Mutational analysis of a nanobody designed against dTTP/UTP pyrophosphatase

The target is a dTTP/UTP pyrophosphatase from Erysipelotrichaceae, or possibly one domain of it. The site is mostly helical and combines hydrophobic side chains with polar and charged ones.

Target sequence: MKLILASRSPRRKQLLSSLGYEFIVDPSASNEIFDKNLPLDEALEQVALDKAEEVAGRHPEDVVLAADTIVLIDGKILGKPEDTDAAIEMLKSLSDHMHKVKTGIAIIYKDYKQTKVVTSDVHFRKLSIEEIEQYAATGSPLDKAGGYGIQEVDFAKRVDGSFSNVIGLPLHITARMLQDIQNDPEVMF

Starting nanobody (VHH) sequence: AVQLQASGGGFVQPGGSLRLSCAASGFTISYSFLGWFRQAPGKEREFVSSIDGYLGITNYADSVKGRFTISRDNSKNTVYLQMNSLRAEDTATYYCAKTYSLDDPVGAAYWGQGTQVTVSS

Predicted starting complex, target first:
């Protein structure tokens, strides 16, 4: 019996490792298409659950953890910028503004399924064009929703809620969800 | 304004120890990547060590692994480099920096002033 992380994200791997778990990475190939007929949080939970179910099909005797993270500004979802110019425009839109980071989390073990959504509010200070361009030129924004890694920059003046959620995996709730499964003596990681 | 103030350098004999400090202001190290770099005369600046201020995860250049230890004290907003078993080749100006990544030898958003470390008999 093993813990499977259904995510390619290096940040989620590091975060999960920080909790002391040994686990295997087996990324999901599921699309990140949100059901427009659901409230956003339920749609996000369903995307995370779909990822976990795909991977659980390959690991039927294991615990599978999946997550999906989105960045929202003024009700609009920001994805990964296509190129450096898109990253610059995205960071300009976040400057001196509040945005939300939401992560849907899903855990599956056999017939047991649990999902959660965690939201953090991130408040950016006013950003100069020079620092935006300097950061965008590193290329690091291109693999991140919202075009930034929170630890890579000093752009946030305040984060309300889980900081690890803004990184990519809310550690407190994830640990609680895993502990709830570990109450079964047959589940050892 | 962001500032990084490195201190604790000095003269030491081979095999000796020194502890460098890097006090940060204008940002919180607990939400950042921090690193130590060094530059010997006539050489390019090179990576020494880095730390994730949030998770405490550390990395080291092969040349210092096992001899140097990076740590932080988030309550003092300060990063440290404990340097043991010092060698002549460790002689350099040491800089601390806020880096864009945990393991990136080339990039930093902010650089501190250097502190001189000299290892000689």

All structures and effects on binding are computed predictions rather than measurements. Residues are numbered sequentially along each chain, without an antibody numbering scheme. Each mutant is compared with the parent sequence, the best design up to that point.

In the starting binder, CDR1 rests Tyr31 against target Phe163 and Phe33 against target Gln151. In CDR2, Asp52 hydrogen-bonds to that glutamine, Tyr54 lies against target Phe163, Ser164 and Ile167, and Leu55 meets target Leu15. In CDR3, Lys98, Tyr100 and Tyr110 hydrogen-bond to the target's Gln151 backbone, Gln134 and Asp154, respectively.

Where Y31H, F33Y, Y54T and I57Y are made together, predicted affinity falls sharply. The mutant has no reliable placement on the target and is discarded. Shrinking both tyrosines beside target Phe163 may remove hydrophobic contact, but the four effects cannot be separated.

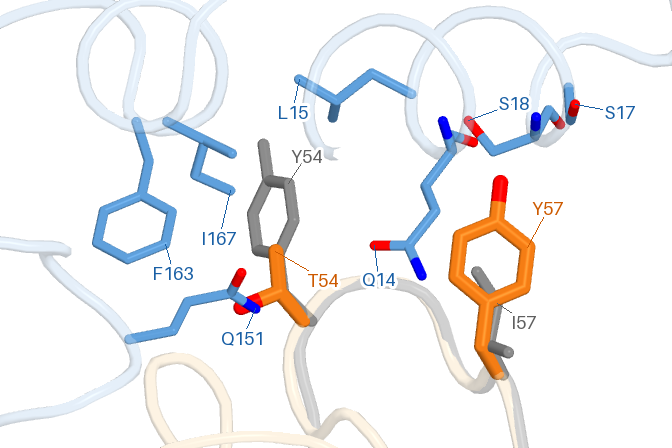
I57Y and Y54T overlaid on the parent pose near target Gln14, Phe163 and Ile167, with old side chains gray, new ones orange and target residues blue. Only one of the repeated predictions is pictured each time, with dashes for its possible hydrogen bonds; the text counts only contacts that most of the models share.

The T99V mutant is predicted to bind better. In CDR3, Thr99 only grazes target Gln151 and Glu152, and valine, with a methyl in place of the hydroxyl, grazes just Glu152. Elsewhere, binder Leu55 gains contact with target Gln14, and the binder's Ala108 backbone gains a hydrogen bond to target Gln134, suggesting an indirect benefit through loop positioning. This mutant becomes the parent sequence.

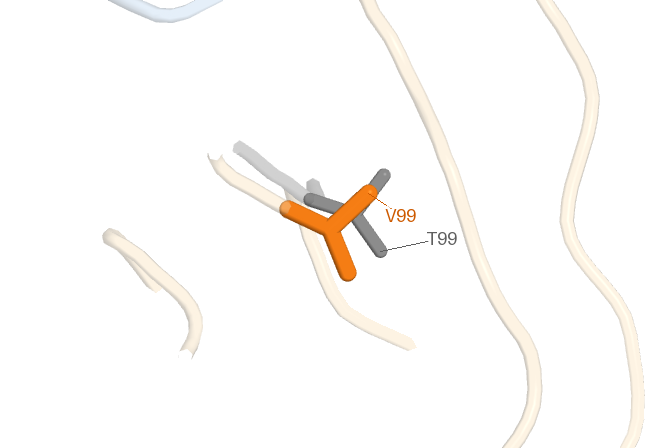
T99V, with no target residue close enough to draw.

For F33Y, the prediction is a loss in affinity. Tyrosine keeps the backbone hydrogen bond that Phe33 makes with target Gln151, still lies against Gln151 and Glu152, and adds a hydrogen bond to Gln151. These contacts do not explain the loss, and Phe33 stays.

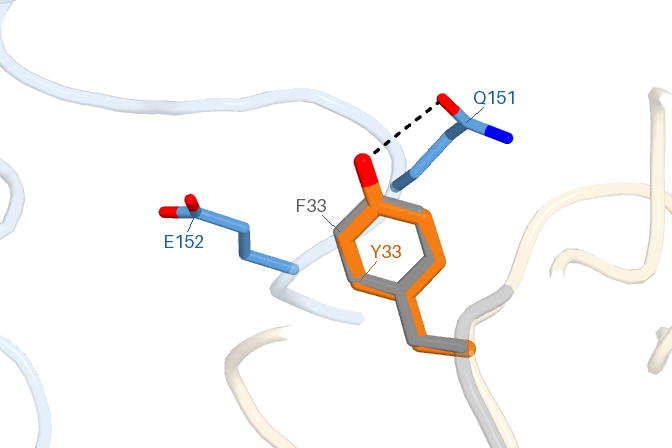
F33Y beside target Gln151 and Glu152.

Modelled binding by the mutant combining F33L, Y54H, I57F and K98V trails far behind that of the parent sequence. The binder adopts a different pose. Leu33 only brushes the target, His54 trades the Phe163 patch for a hydrogen bond to the target's Val153 backbone, and Phe57 moves from target Gln14 to residues 156–159 and Phe163. Val98 lacks the amine with which lysine bonds to the target backbone at Gln151 and Glu152. No single mutation can be blamed, and none is kept.

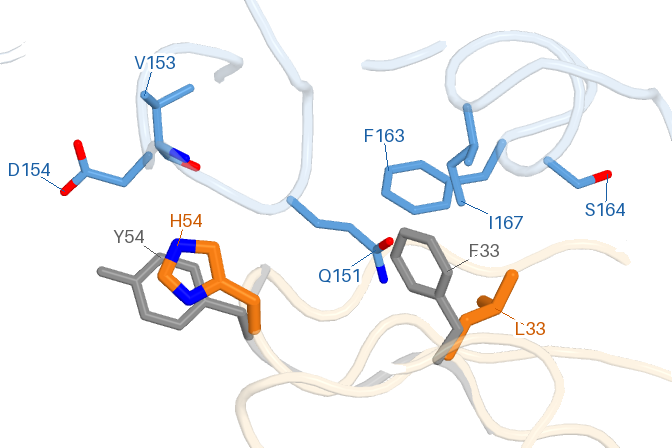
Y54H and F33L, with the parent overlaid on the new pose, near target Gln151, Val153 and Phe163.

With I57Q in CDR2, predicted affinity drops. Isoleucine rests against target Gln14, whereas glutamine hydrogen-bonds to its backbone, and binder Leu55 gains contact with target Ser18. Nonpolar packing may be worth more here than a bond that competes with water. Ile57 is retained.

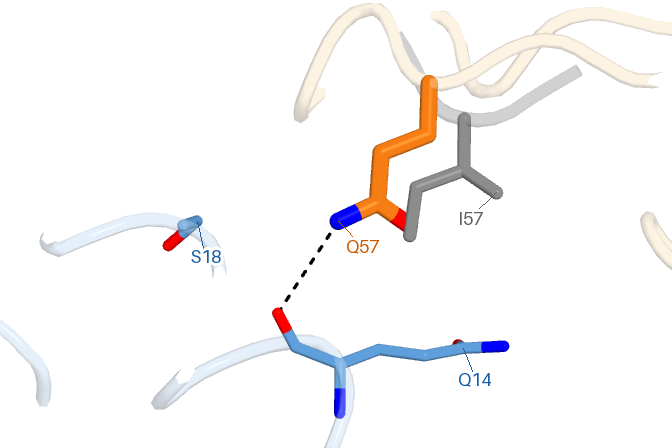
I57Q beside target Gln14 and Ser18.

The P105G mutant is expected to bind about as well as the parent sequence. Neither residue holds a stable contact with the target from this CDR3 position, and the mutation is not adopted.

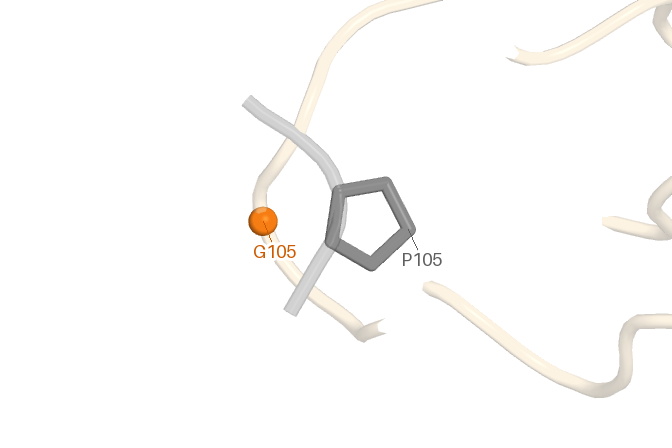
P105G, with no target residue within drawing range.

For L55I, the computed result is weaker binding. Leucine contacts target Gln14 and Leu15, while isoleucine contacts Gln14 and Ser18. Branching nearer the backbone appears to cost the hydrophobic contact with Leu15, and a new hydrogen bond from binder Lys98 to the target's Val153 backbone does not compensate. Leu55 stays.

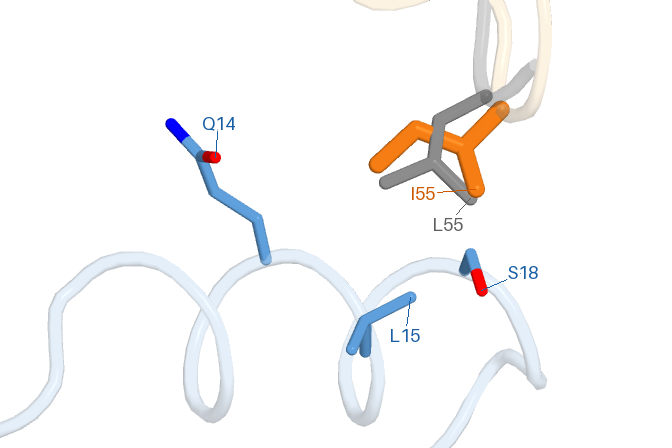
L55I beside target Gln14, Leu15 and Ser18.

Predicted binding by the F33H mutant falls far short of that of the parent sequence. No dependable pose emerges, and the mutation is dropped. The smaller, more polar imidazole may be a poor substitute for a six-membered ring against target Gln151 and Glu152.

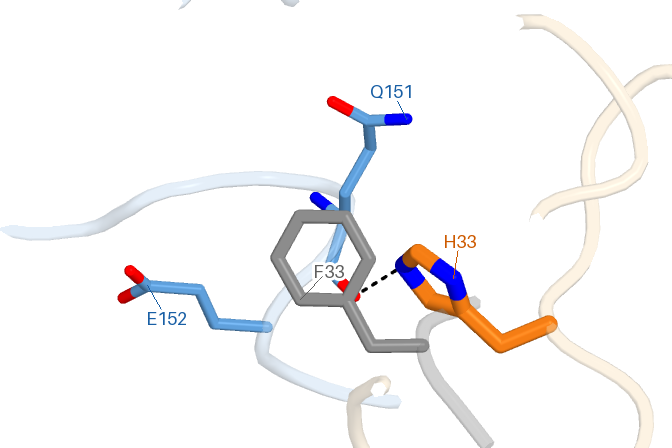
F33H with target Gln151 and Glu152.

Where Y31P is made, computed affinity drops steeply. The mutant cannot be placed with confidence, so Tyr31 stays. Proline removes the aromatic contact with target Phe163 and also constrains the CDR1 backbone, and either could be responsible.

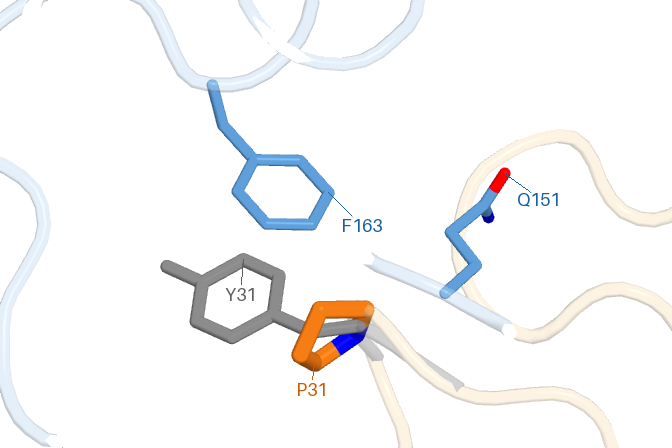
Y31P overlaid on the parent pose near target Gln151 and Phe163.

The S32G mutant is predicted to bind more tightly. Both residues only skim target Gln151, and binder Lys98 loses its packing against target Asp154, so the contacts offer no clear reason. Glycine may let CDR1 settle more easily between its aromatic residues at 31 and 33. S32G joins T99V in the parent sequence.

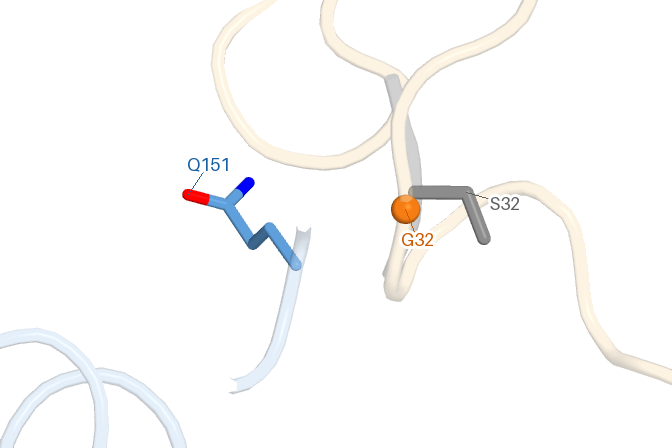
S32G beside target Gln151.

For S101G, a loss in affinity is predicted. Neither residue engages the target steadily, so any cause is probably indirect, such as added flexibility in CDR3. The parent sequence is unchanged.

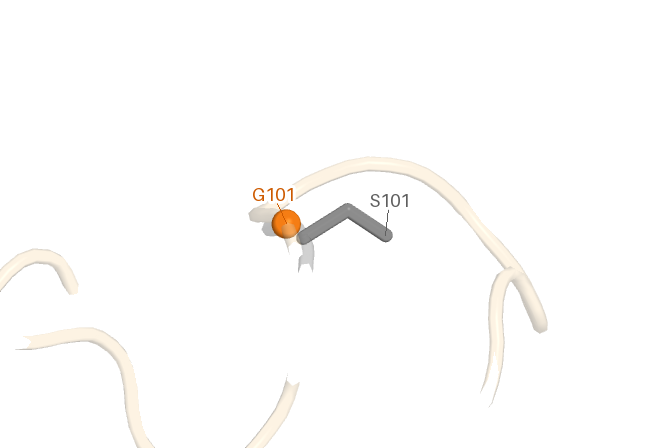
S101G, with no target residue near enough to show.

Modelled binding by the Y54T mutant is far weaker than that of the parent sequence. Tyrosine covers target Phe163, Ser164 and Ile167, whereas the mutant has no reliable pose. Threonine is probably too short to span this largely hydrophobic patch, and Tyr54 stays.

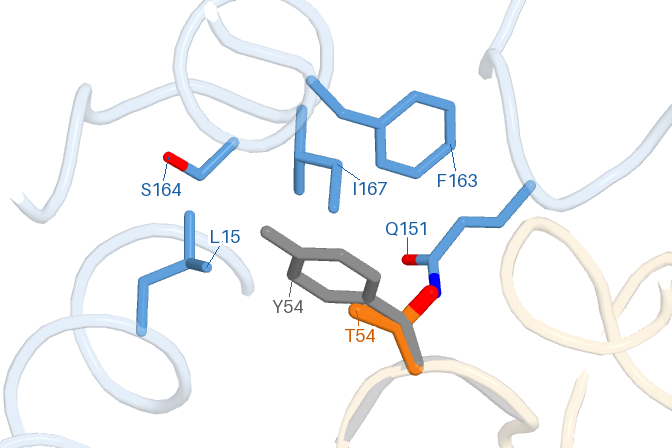
Y54T overlaid on the parent pose near target Phe163, Ser164 and Ile167.

When F33Y, L55I, K98Y and Y110N are combined, predicted affinity falls sharply. In the parent sequence, Lys98 bonds to the target backbone at Gln151 and Glu152, and Tyr110 to target Arg125 and Asp154. Replacing them may undo this polar network, although the other two mutations were each unfavorable alone. The mutant yields no trustworthy pose and is discarded.

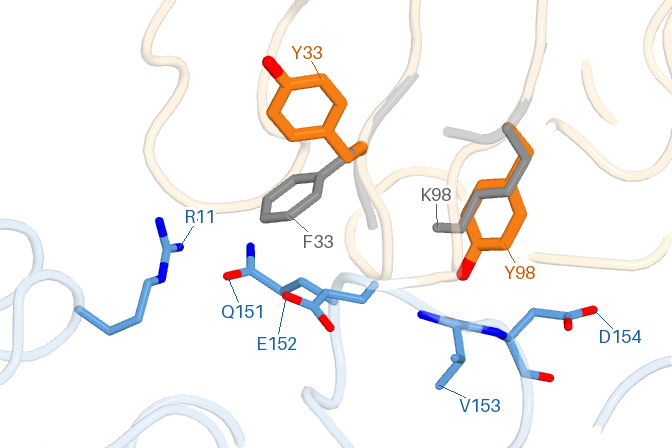
F33Y and K98Y overlaid on the parent pose near target Arg11, Gln151, Glu152 and Asp154.

The V99K mutant is expected to bind less well. Like threonine and valine, lysine makes only marginal contact, despite the nearby acidic target Glu152. Binder Phe27 gains contact with target Asp154 and binder Tyr110 bonds to target Glu131, but the backbone hydrogen bonds from binder Phe33 to target Gln151 and from binder Ala108 to target Gln134 disappear. Position 99 again seems to act through loop positioning, and valine is retained.

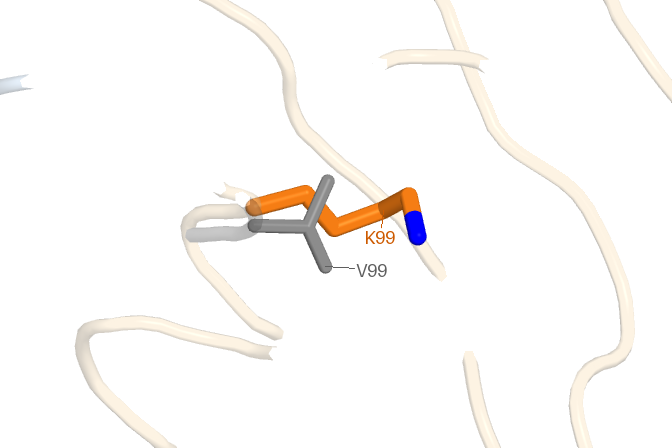
V99K, with no target residue close enough to draw.

For S30G, F33Y, S101G and P105G together, the prediction is a gain in affinity. Positions 30, 101 and 105 make no lasting target contact before or after. Tyr33 adds a hydrogen bond to target Gln151 and keeps the contacts of Phe33, except for one with target Arg11. Individually, F33Y and S101G were unfavorable, P105G was neutral and S30G is untested, so the gain cannot be assigned. More flexible loops may accommodate the tyrosine better. All four mutations enter the parent sequence.

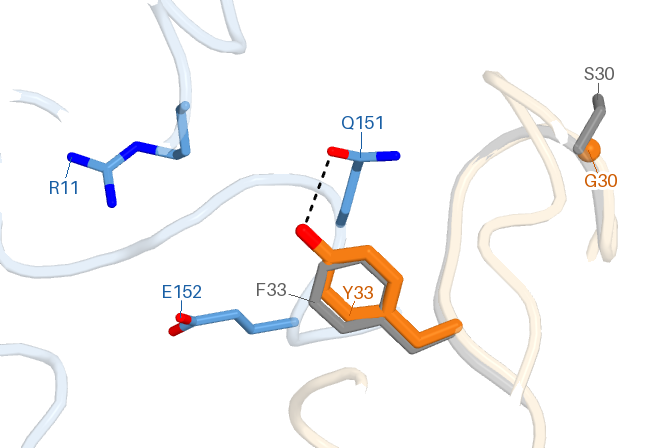
F33Y and S30G with target Arg11, Gln151 and Glu152.

Computed binding by the mutant carrying F27K, Y31L, I57Q and V106Q lags far behind that of the parent sequence. No reliable pose is found, and the set is rejected. In the parent, Phe27 and Val106 only brush target Asp154 and Thr138, respectively. Losing the Tyr31 ring and Ile57 packing would fit earlier results, but neither is isolated here.

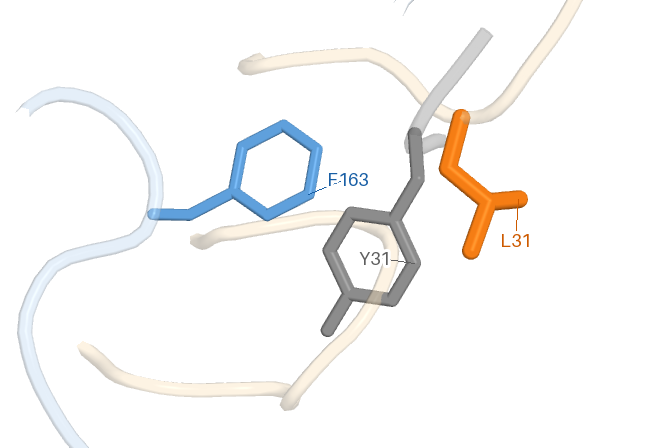
Y31L beside target Phe163.

Where Y54R is made, predicted affinity declines steeply. The mutant has no well-defined placement and is not kept. Arginine is long but charged and flexible, so this result and Y54T together suggest that target Phe163 and Ile167 prefer an aromatic partner over mere reach.

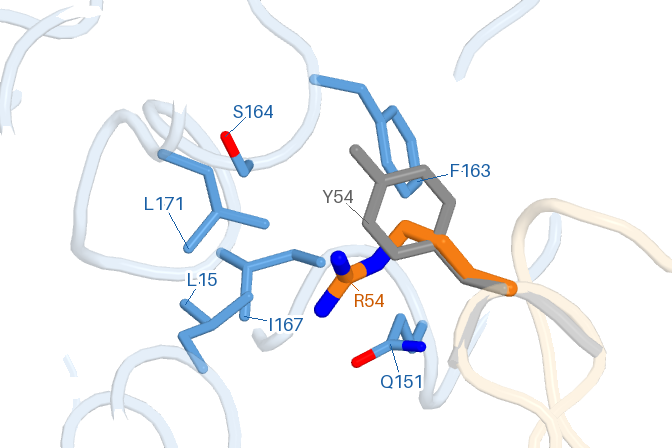
Y54R overlaid on the parent pose near target Phe163, Ser164 and Ile167.

The best design carries S30G, S32G, F33Y, T99V, S101G and P105G. Its interface is modelled with confidence, and it is predicted to bind far better than the starting nanobody.

Final sequence: AVQLQASGGGFVQPGGSLRLSCAASGFTIGYGYLGWFRQAPGKEREFVSSIDGYLGITNYADSVKGRFTISRDNSKNTVYLQMNSLRAEDTATYYCAKVYGLDDGVGAAYWGQGTQVTVSS

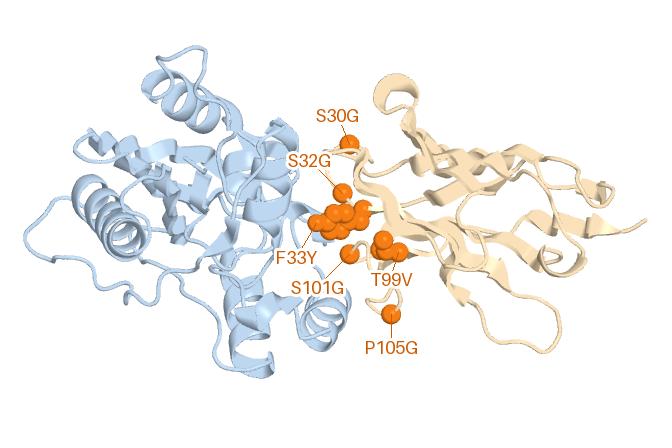
The final complex, with the target pale blue, the binder pale orange and side chains that differ from the start as orange spheres.

The predictions favor a binder with aromatic Tyr31 and Tyr54 against the hydrophobic patch around target Phe163, flanked by aliphatic Leu55 and Ile57 at target Gln14 and Leu15. Against target Gln151 and Glu152, they favor a six-membered ring at binder position 33, with tyrosine preferred only in company with the added glycines. The binder's other modelled hydrogen bonds come from Asp52 and Lys98 around target Gln151, Tyr100 and the Ala108 backbone at target Gln134, and Tyr110 at target Asp154, although none of these residues is mutated alone. At the margin of the interface, binder Gly32 and Val99 are preferred. The predictions disfavor small or charged replacements for Tyr54, proline at 31, histidine at 33, isoleucine at 55, lysine at 99, and trading the packing of Ile57 for a hydrogen bond.